The target is the 16S rRNA (guanine(966)-N(2))-methyltransferase RsmD from Myxococcota, with the sequence: MRITGGKLRGQTLKAPEARGVRPSADRVREAVGSILAARDAFAGARVLDLFAGSGAYGFEALSRGASSVVAVDRLPLALQTIQSNARRLGVTIDTQRADLLGSPARSLAMLASYAPFDLVFVDPPYEEIEKLPSILDSFTEQGILQQGALLVVEGPSVKRPPDFEHLAPLRVYRYGDTQIALFVNEGKRKKDS

The starting design is a minibinder of 63 residues, with the sequence: SETEENLLDMLDIFRAYVKDHSGYMSKEEIREHFLDFIKNLFPAKDVEIFEKNFDDYYDFVTQ

Backbone model:
């Protein structure tokens, strides 16, 4: 797989050997990169890459002008691969091992120490997409997301995008069998905690 | 309309795409790669409209 735009365009990323590599993933990531660039979403952004895998979205964001990346995955091999790619490319990514769905309270506490974030990538195993509102709505309540933060949720085209209580839907794109759903954290209109 | 919203979205994406790639891709390389790229993001009828007007859009975003 490769970085599709920005200063590191064309650089190759190694994937964890336990995961297959899909050629269409580069095209989906290029689409996400171009969509976000049109919204000026990268420059200076503090990026959160949830379910990071190879870290491809985090590296794409750094290449396109993000200021920082925190990459989260539950698998140690994924995090080792991300750090190996970061060293080879001469960039810095913070990696954090967390089981976002299995240990949500501990995961939220860890994320709070890096908060707030401006741009969030969410590319979970497709069977887990329906569980996302249980933790991502907590991001808004816990101050993890900057007002106006963008979330990019990747999932199967055949399913509806997740329905969040605190994240407003912005746009849905379909790239073949992959759905790219954008959400915005509009912040709280009323004064509460 | 939905078609108008899609065309404006395609144009915004195109402007960013051209800005990112124009230093090393020709106009024809951009045409081929970008049209292939948006075929899977937008309805075919809307992509066809973008394709028919590609030269004008390219001139617009490179000004």
């Amino acid at each position: 797989m490769r970085i599709t735009g920005g200063k590191l365009r064309g650089q190759t990323l190694k994937a964890p050997e336990a995961r297959g590599v899909r050629p269409s993933a580069d095209r989906v990531r290029e689409a996400v990169g171009s969509i976000l660039a049109a919204r000026d979403a990268f420059a200076g952004a503090r990026v959160l890459d949830l379910f990071a895998g190879s870290g491809a979205y985090g590296f794409e964001a750094l290449s396109r002008g993000a200021s920082s990346v925190v990459a989260v995955d539950r698998l140690p091999l994924a995090l080792q691969t991300i750090q190996s790619n970061a060293r080879r490319l001469g960039v810095t990514i913070d990696t954090q091992r967390a089981d976002l769905l299995g240990s949500p309270a501990r995961s939220l506490a860890m994320l709070a120490s890096y908060a707030p974030f401006d741009l969030v990538f969410v590319d979970p195993p497709y069977e887990e997409i329906e569980k996302l509102p249980s933790i991502l709505d907590s991001f808004t309540e816990q101050g993890i997301l900057q007002q106006g933060a963008l979330l990019v949720v990747e999932g199967p085209s055949v399913k509806r995008p997740p329905d969040f209580e605190h994240l407003a839907p912005l746009r849905v794109y379909r790239y073949g069998d992959t759905q790219i759903a954008l959400f915005v954290n509009e912040g709280k209109r009323k004064k509460d905690s | 309309s939905e078609t108008e919203e899609n065309l404006l979205d395609m144009l915004d994406i195109f402007r960013a795409y051209v800005k990112d790639h124009s230093g090393y891709m020709s106009k024809e390389e951009i045409r081929e790669h970008f049209l292939d790229f948006i075929k899977n993001l937008f309805p075919a009828k809307d992509v066809e409209i973008f394709e028919k007007n590609f030269d004008d859009y390219y001139d617009f975003v490179t000004q």

The site on the target spans a helix and neighbouring strands. The helix presents Ala31, Ser34, Ile35, Ala37 and Ala38, a mostly small and nonpolar set, next to the charged Arg27 and Glu30. The strands contribute Arg171, Tyr173, Arg174, Tyr175 and Ile180, another helix supplies Arg64, and loops add Thr4, Arg9 and Gly176. All structures and effects on binding described here are computational predictions, not measurements.

## Mutant 1: A16L and D20W

The first mutant places larger hydrophobic side chains at Ala16 and Asp20 in binder helix 1. The starting design has no reliable placement on the target, so neither original residue can be assigned contacts. Predicted binding is weaker, and the starting design remains the current lead. The mutant cannot be placed reliably either, which leaves the loss unexplained and attributable to neither substitution alone.

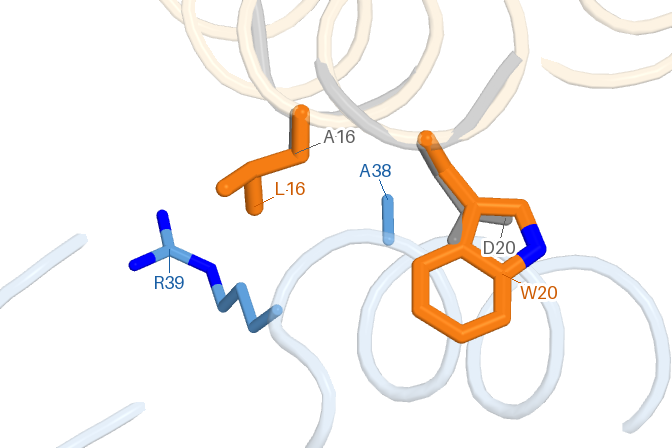
A16L and D20W near target Ala38 and Arg39, with the old binder laid onto the new pose, old side chains in gray, new ones in orange and target residues in blue. Each close-up shows one of several predicted models, with close polar atoms joined by dashes; some don't hold up in repeat predictions, and the text doesn't count them.

## Mutant 2: D36E

D36E lengthens an acidic side chain in binder helix 2, where the partners of Asp36 are still undefined. Predicted binding is essentially unchanged, and the substitution is not retained. The binding geometry stays uncertain, so an extra methylene with the same charge appears to do little to settle it.

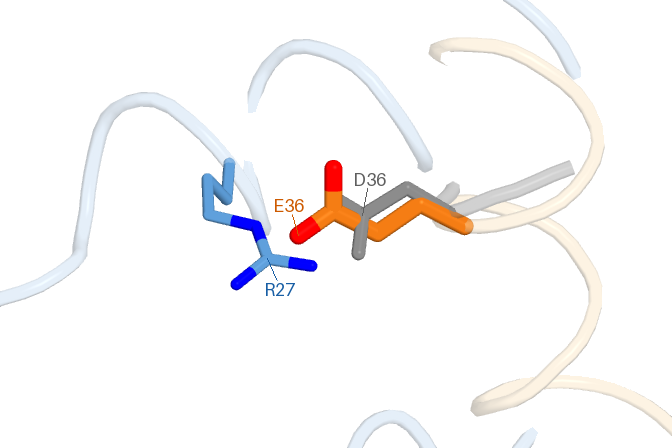
D36E, shown with target Arg27.

## Mutant 3: E5Q

Glu5, early in binder helix 1 and likewise without assignable contacts, becomes glutamine, a neutral residue of similar size. This makes no appreciable difference to predicted binding, and the current lead stands. Removing this particular negative charge still leaves the binder without a well-defined position.

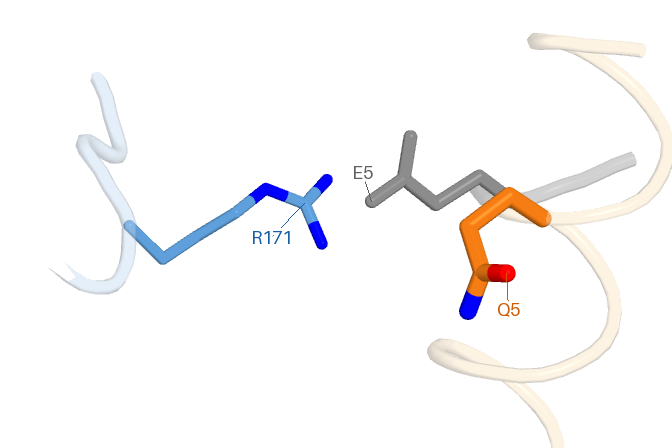
E5Q, shown with target Arg171.

## Mutant 4: D12A

D12A trims Asp12 of binder helix 1, whose surroundings at the interface are unresolved, to a methyl side chain. Predicted binding is stronger, and this mutant becomes the current lead.

The binder now adopts a credible pose, in which Ala12 just grazes target Ala38. So light a contact is unlikely to account for the gain. More plausibly, the substitution avoids the cost of stripping water from a carboxylate beside a nonpolar surface. Alanine also favors a helical backbone much more than aspartate does.

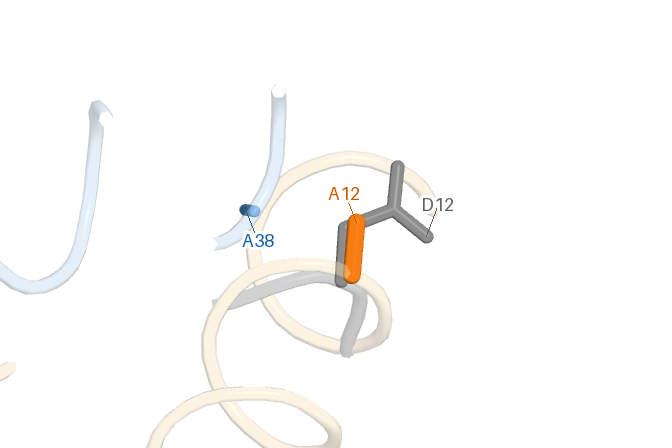
D12A, shown with target Ala38.

## Mutant 5: Y57F

Y57F removes the hydroxyl from Tyr57 in binder helix 3, a residue with no persistent target contact. The mutant matches the current lead in predicted binding and is set aside. Phe57 also stays clear of the target, so the hydroxyl probably has no role at the interface.

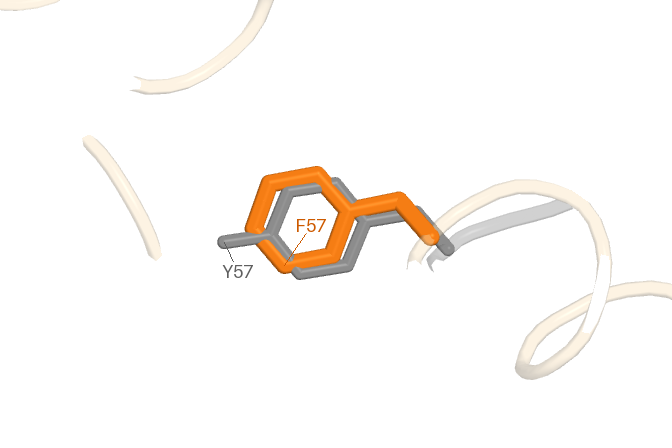
Y57F, with no target residue close enough to be drawn.

## Mutant 6: I13V

Ile13 in binder helix 1 rests against target Ser34 and Ile35, and I13V shortens it by one carbon. The result is weaker predicted binding, so isoleucine stays. Val13 reaches the same target residues, and the identity of the contacts therefore does not explain the loss. The smaller side chain may fill the space less snugly and bury less nonpolar surface.

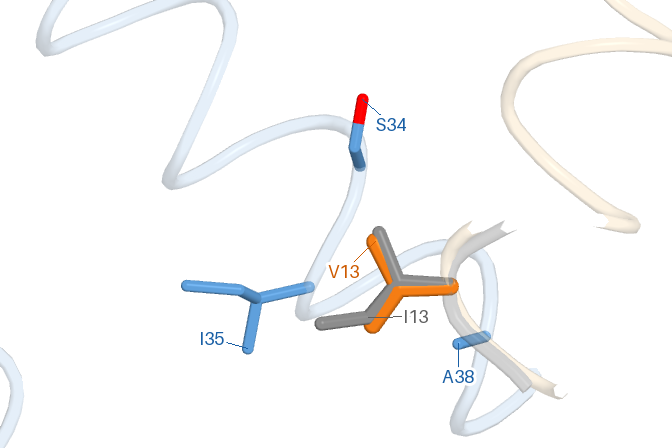
I13V, shown with target Ser34, Ile35 and Ala38.

## Mutant 7: A16P and F37Q

This mutant combines A16P in binder helix 1 with F37Q in helix 2. In the current lead, Ala16 lies against target Ala37 and Ala38, while Phe37 covers target Ala31, Ser34 and Tyr175. Predicted binding is far weaker, and both substitutions are discarded.

The binder no longer has a dependable placement. Proline lacks the amide hydrogen needed for helical hydrogen bonding and may distort helix 1, whereas glutamine brings a polar group to a largely nonpolar patch. Either could be responsible, and their effects cannot be separated.

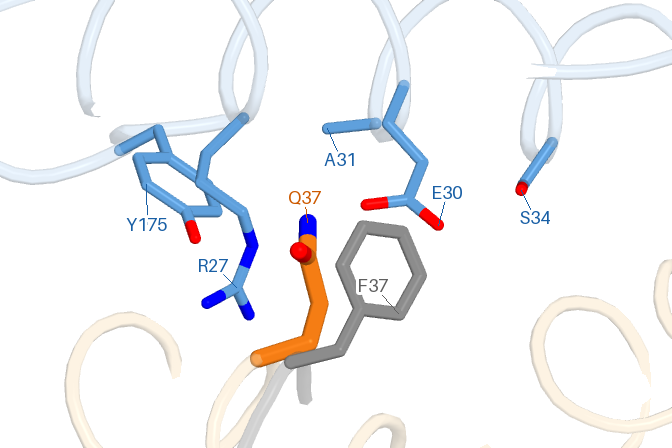
F37Q with target Arg27, Glu30, Ala31, Ser34 and Tyr175, the mutant being laid onto the earlier design's pose.

## Mutant 8: A12M and D36P

A12M enlarges the binder residue that brushes target Ala38, and D36P replaces the helix 2 aspartate that now forms a salt bridge with target Arg27. Together they weaken predicted binding, and neither is carried forward.

Met12 makes only the same glancing contact as alanine, and Pro36 holds no lasting contact with the target. Loss of the salt bridge and strain in helix 2 are likely causes, although a contribution from methionine cannot be excluded.

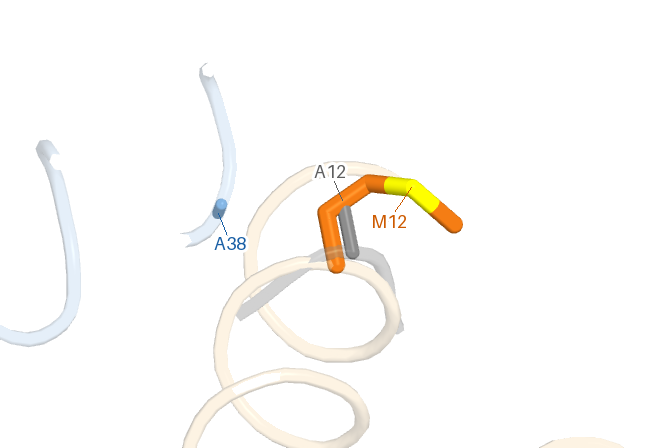
A12M, shown with target Ala38.

## Mutant 9: G23A

Gly23, in the loop after binder helix 1, does not consistently touch the target, and G23A gives it a methyl group. Predicted binding stays about level, leaving the current lead in place. Ala23 finds no partner either, and the loop seems to tolerate the less flexible residue.

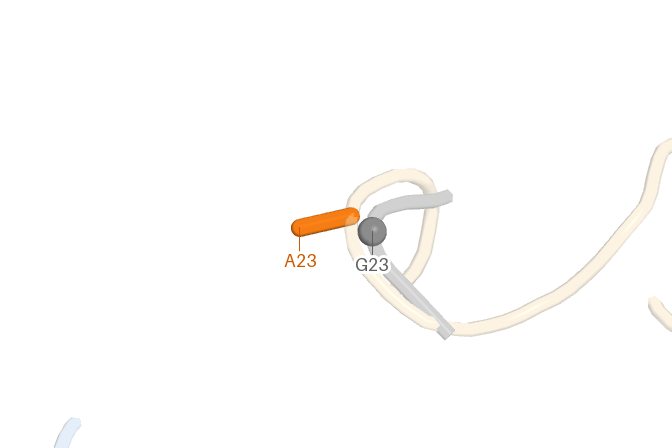
G23A, with no target residue near enough to appear.

## Mutant 10: H21Y

H21Y substitutes tyrosine for His21, which sits at the end of binder helix 1 and lightly touches target Thr4, Arg9 and Glu30. Binding is predicted to be weaker, and histidine is kept.

Locally, Tyr21 looks well connected: it hydrogen bonds to target Glu30 and the backbone of Thr4, and leans on Arg9. However, binder Tyr24 loses its hydrogen bond to that arginine. The larger ring may disturb an existing interaction, while its own hydrogen bonds may merely replace ones made with water. New contacts have to be weighed against their effects on neighbours.

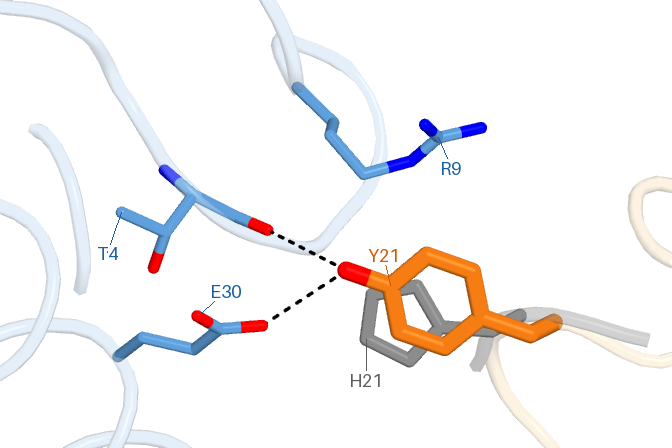
H21Y, shown with target Thr4, Arg9 and Glu30.

## Mutant 11: F37M and T62R

F37M replaces the ring in binder helix 2 that contacts target Ala31, Ser34 and Tyr175. It is paired with T62R in helix 3, where Thr62 has no stable target partner. Predicted binding is far stronger, and the mutant becomes the current lead, carrying both substitutions along with D12A.

Met37 keeps the contacts with target Ala31 and Ser34 but gives up Tyr175, and binder Leu41 newly reaches target Ile35. A flexible, unbranched methionine may let helix 2 seat more closely than a rigid ring allows. Arg62 does not engage the target, which makes F37M the likelier cause, but neither substitution is tested alone.

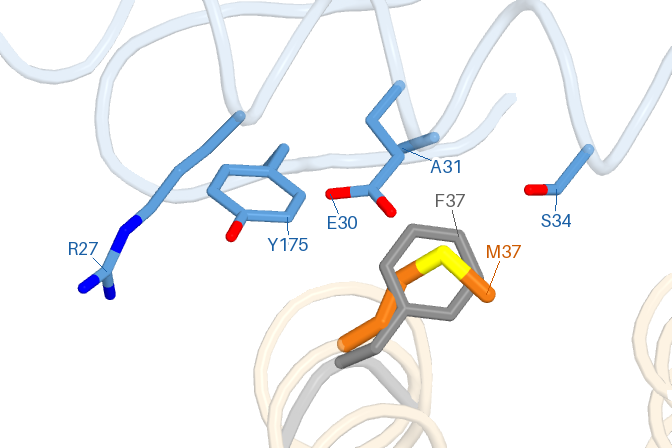
F37M, shown with target Arg27, Glu30, Ala31, Ser34 and Tyr175.

## Mutant 12: G23A

G23A recurs on the new lead, in which binder Gly23 still lies outside the interface. Again there is little change in predicted binding, and glycine is retained. Ala23 gains no regular contact, suggesting that this loop position is indifferent to a methyl group in both backgrounds.

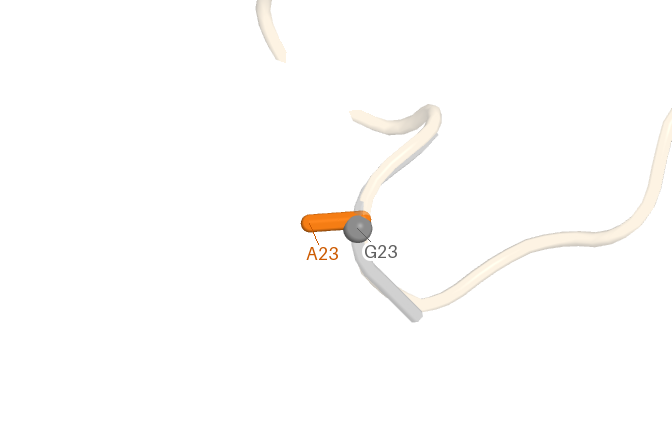
G23A in the binder loop, with no target residue within drawing range.

## Mutant 13: Y57F

Y57F is also repeated, with binder Tyr57 still making no sustained contact with the target. The effect on predicted binding is negligible, so the current lead is unchanged. As before, Phe57 remains unengaged, which probably explains why the two rings are interchangeable.

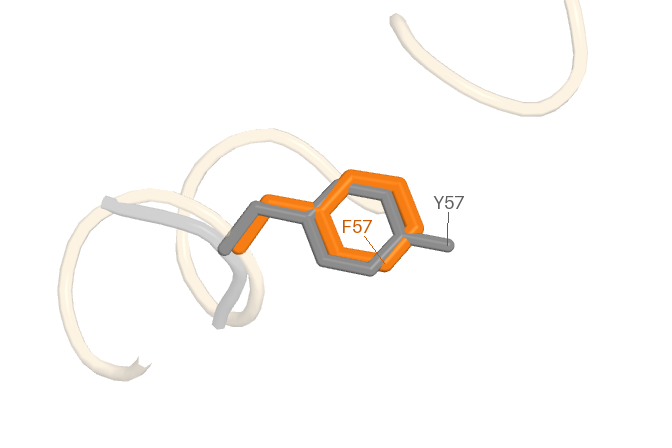
Y57F in binder helix 3, with no target residue close enough to show.

## Mutant 14: L41V

Leu41 in binder helix 2 spans the site, touching Ala31 and Ile35 on the target helix and Tyr173 and Tyr175 on the strands. Replacing it with valine makes predicted binding much weaker, and leucine stays.

Val41 keeps the tyrosine contacts but no longer reaches target Ala31 or Ile35. A new contact between binder Met37 and target Glu30 does not compensate. Valine is probably too short to connect the two surfaces, and its branching next to the backbone suits a helix less well.

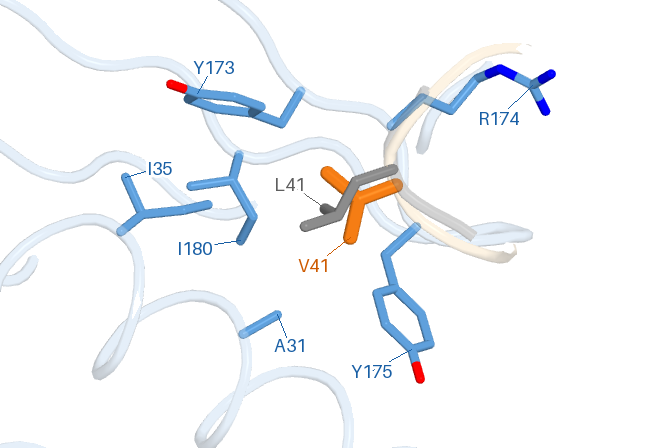
L41V, shown with target Ala31, Ile35, Tyr173, Arg174, Tyr175 and Ile180.

## Mutant 15: D9Y

D9Y puts an aromatic ring in place of Asp9 in binder helix 1. The aspartate nestles against target Arg171 and Tyr173, forming a salt bridge with the former and a hydrogen bond with the latter. Far weaker binding is predicted, and the substitution is dropped.

Tyr9 still lies against Arg171, but the polar interactions disappear, and binder Leu41 loses its contact with target Ile35. A bulky neutral side chain cannot reproduce the charge pairing, and it may also shift the binder enough to loosen the hydrophobic centre.

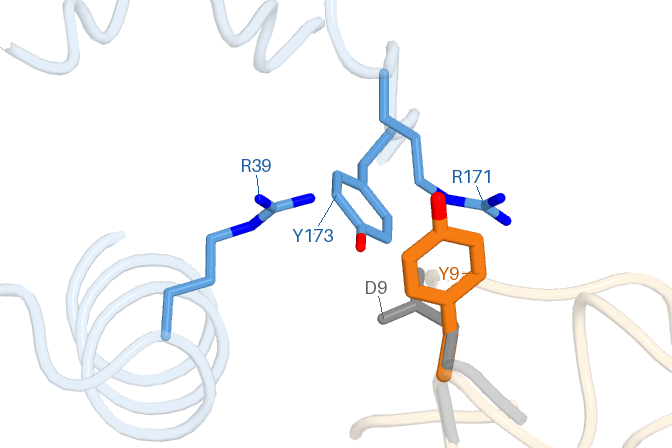
D9Y, shown with target Arg39, Arg171 and Tyr173.

## The final design and the target's preferences

The best design overall is mutant 11, which carries D12A, F37M and T62R. Its interface is modelled with confidence, and its predicted binding is far stronger than that of the starting design.

Its sequence is: SETEENLLDMLAIFRAYVKDHSGYMSKEEIREHFLDMIKNLFPAKDVEIFEKNFDDYYDFVRQ

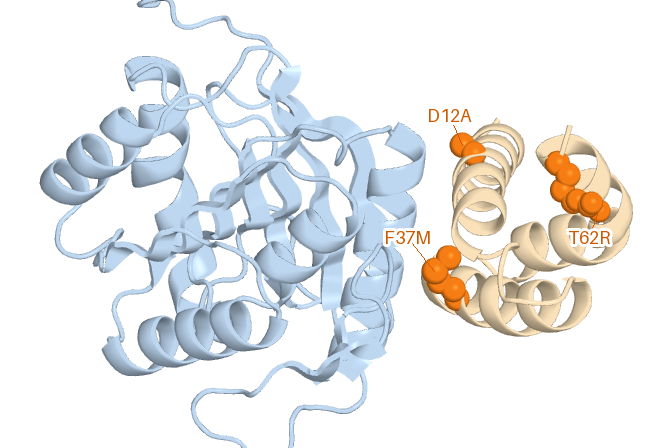
The whole final complex, with the target in pale blue, the binder in pale orange and the side chains that differ from the start as orange spheres.

The predictions favor a closely fitted hydrophobic centre built from binder helices 1 and 2. On helix 1, Ile13 covers target Ser34, Ile35 and Ala38, while the small Ala16 meets target Ala37 and Ala38. On helix 2, the flexible Met37 lies over target Ala31 and Ser34, and Leu41 links the target helix to Tyr173 and Tyr175. Binder Phe42 adds aromatic packing against target Tyr173.

Around this centre, the modelled interface matches the target's arginines with acidic and polar groups. Binder Asp9, Asp20 and Asp36 pair with target Arg171, Arg64 and Arg27, respectively. Binder Asn6, Tyr24 and Asn40 hydrogen bond to target Arg171, Arg9 and Tyr175, in that order. Of these, a compact acid at position 9 has the most direct support.

The predictions also favor alanine over aspartate at binder position 12, and are indifferent to the conservative changes tried at 23 and 57. They argue against shortening Ile13 or Leu41 to valine and against tyrosine at 9 or 21. Proline within the contacting helices, glutamine at 37 and bulky residues at 16 and 20 also appear unfavorable, although that evidence comes only from paired substitutions.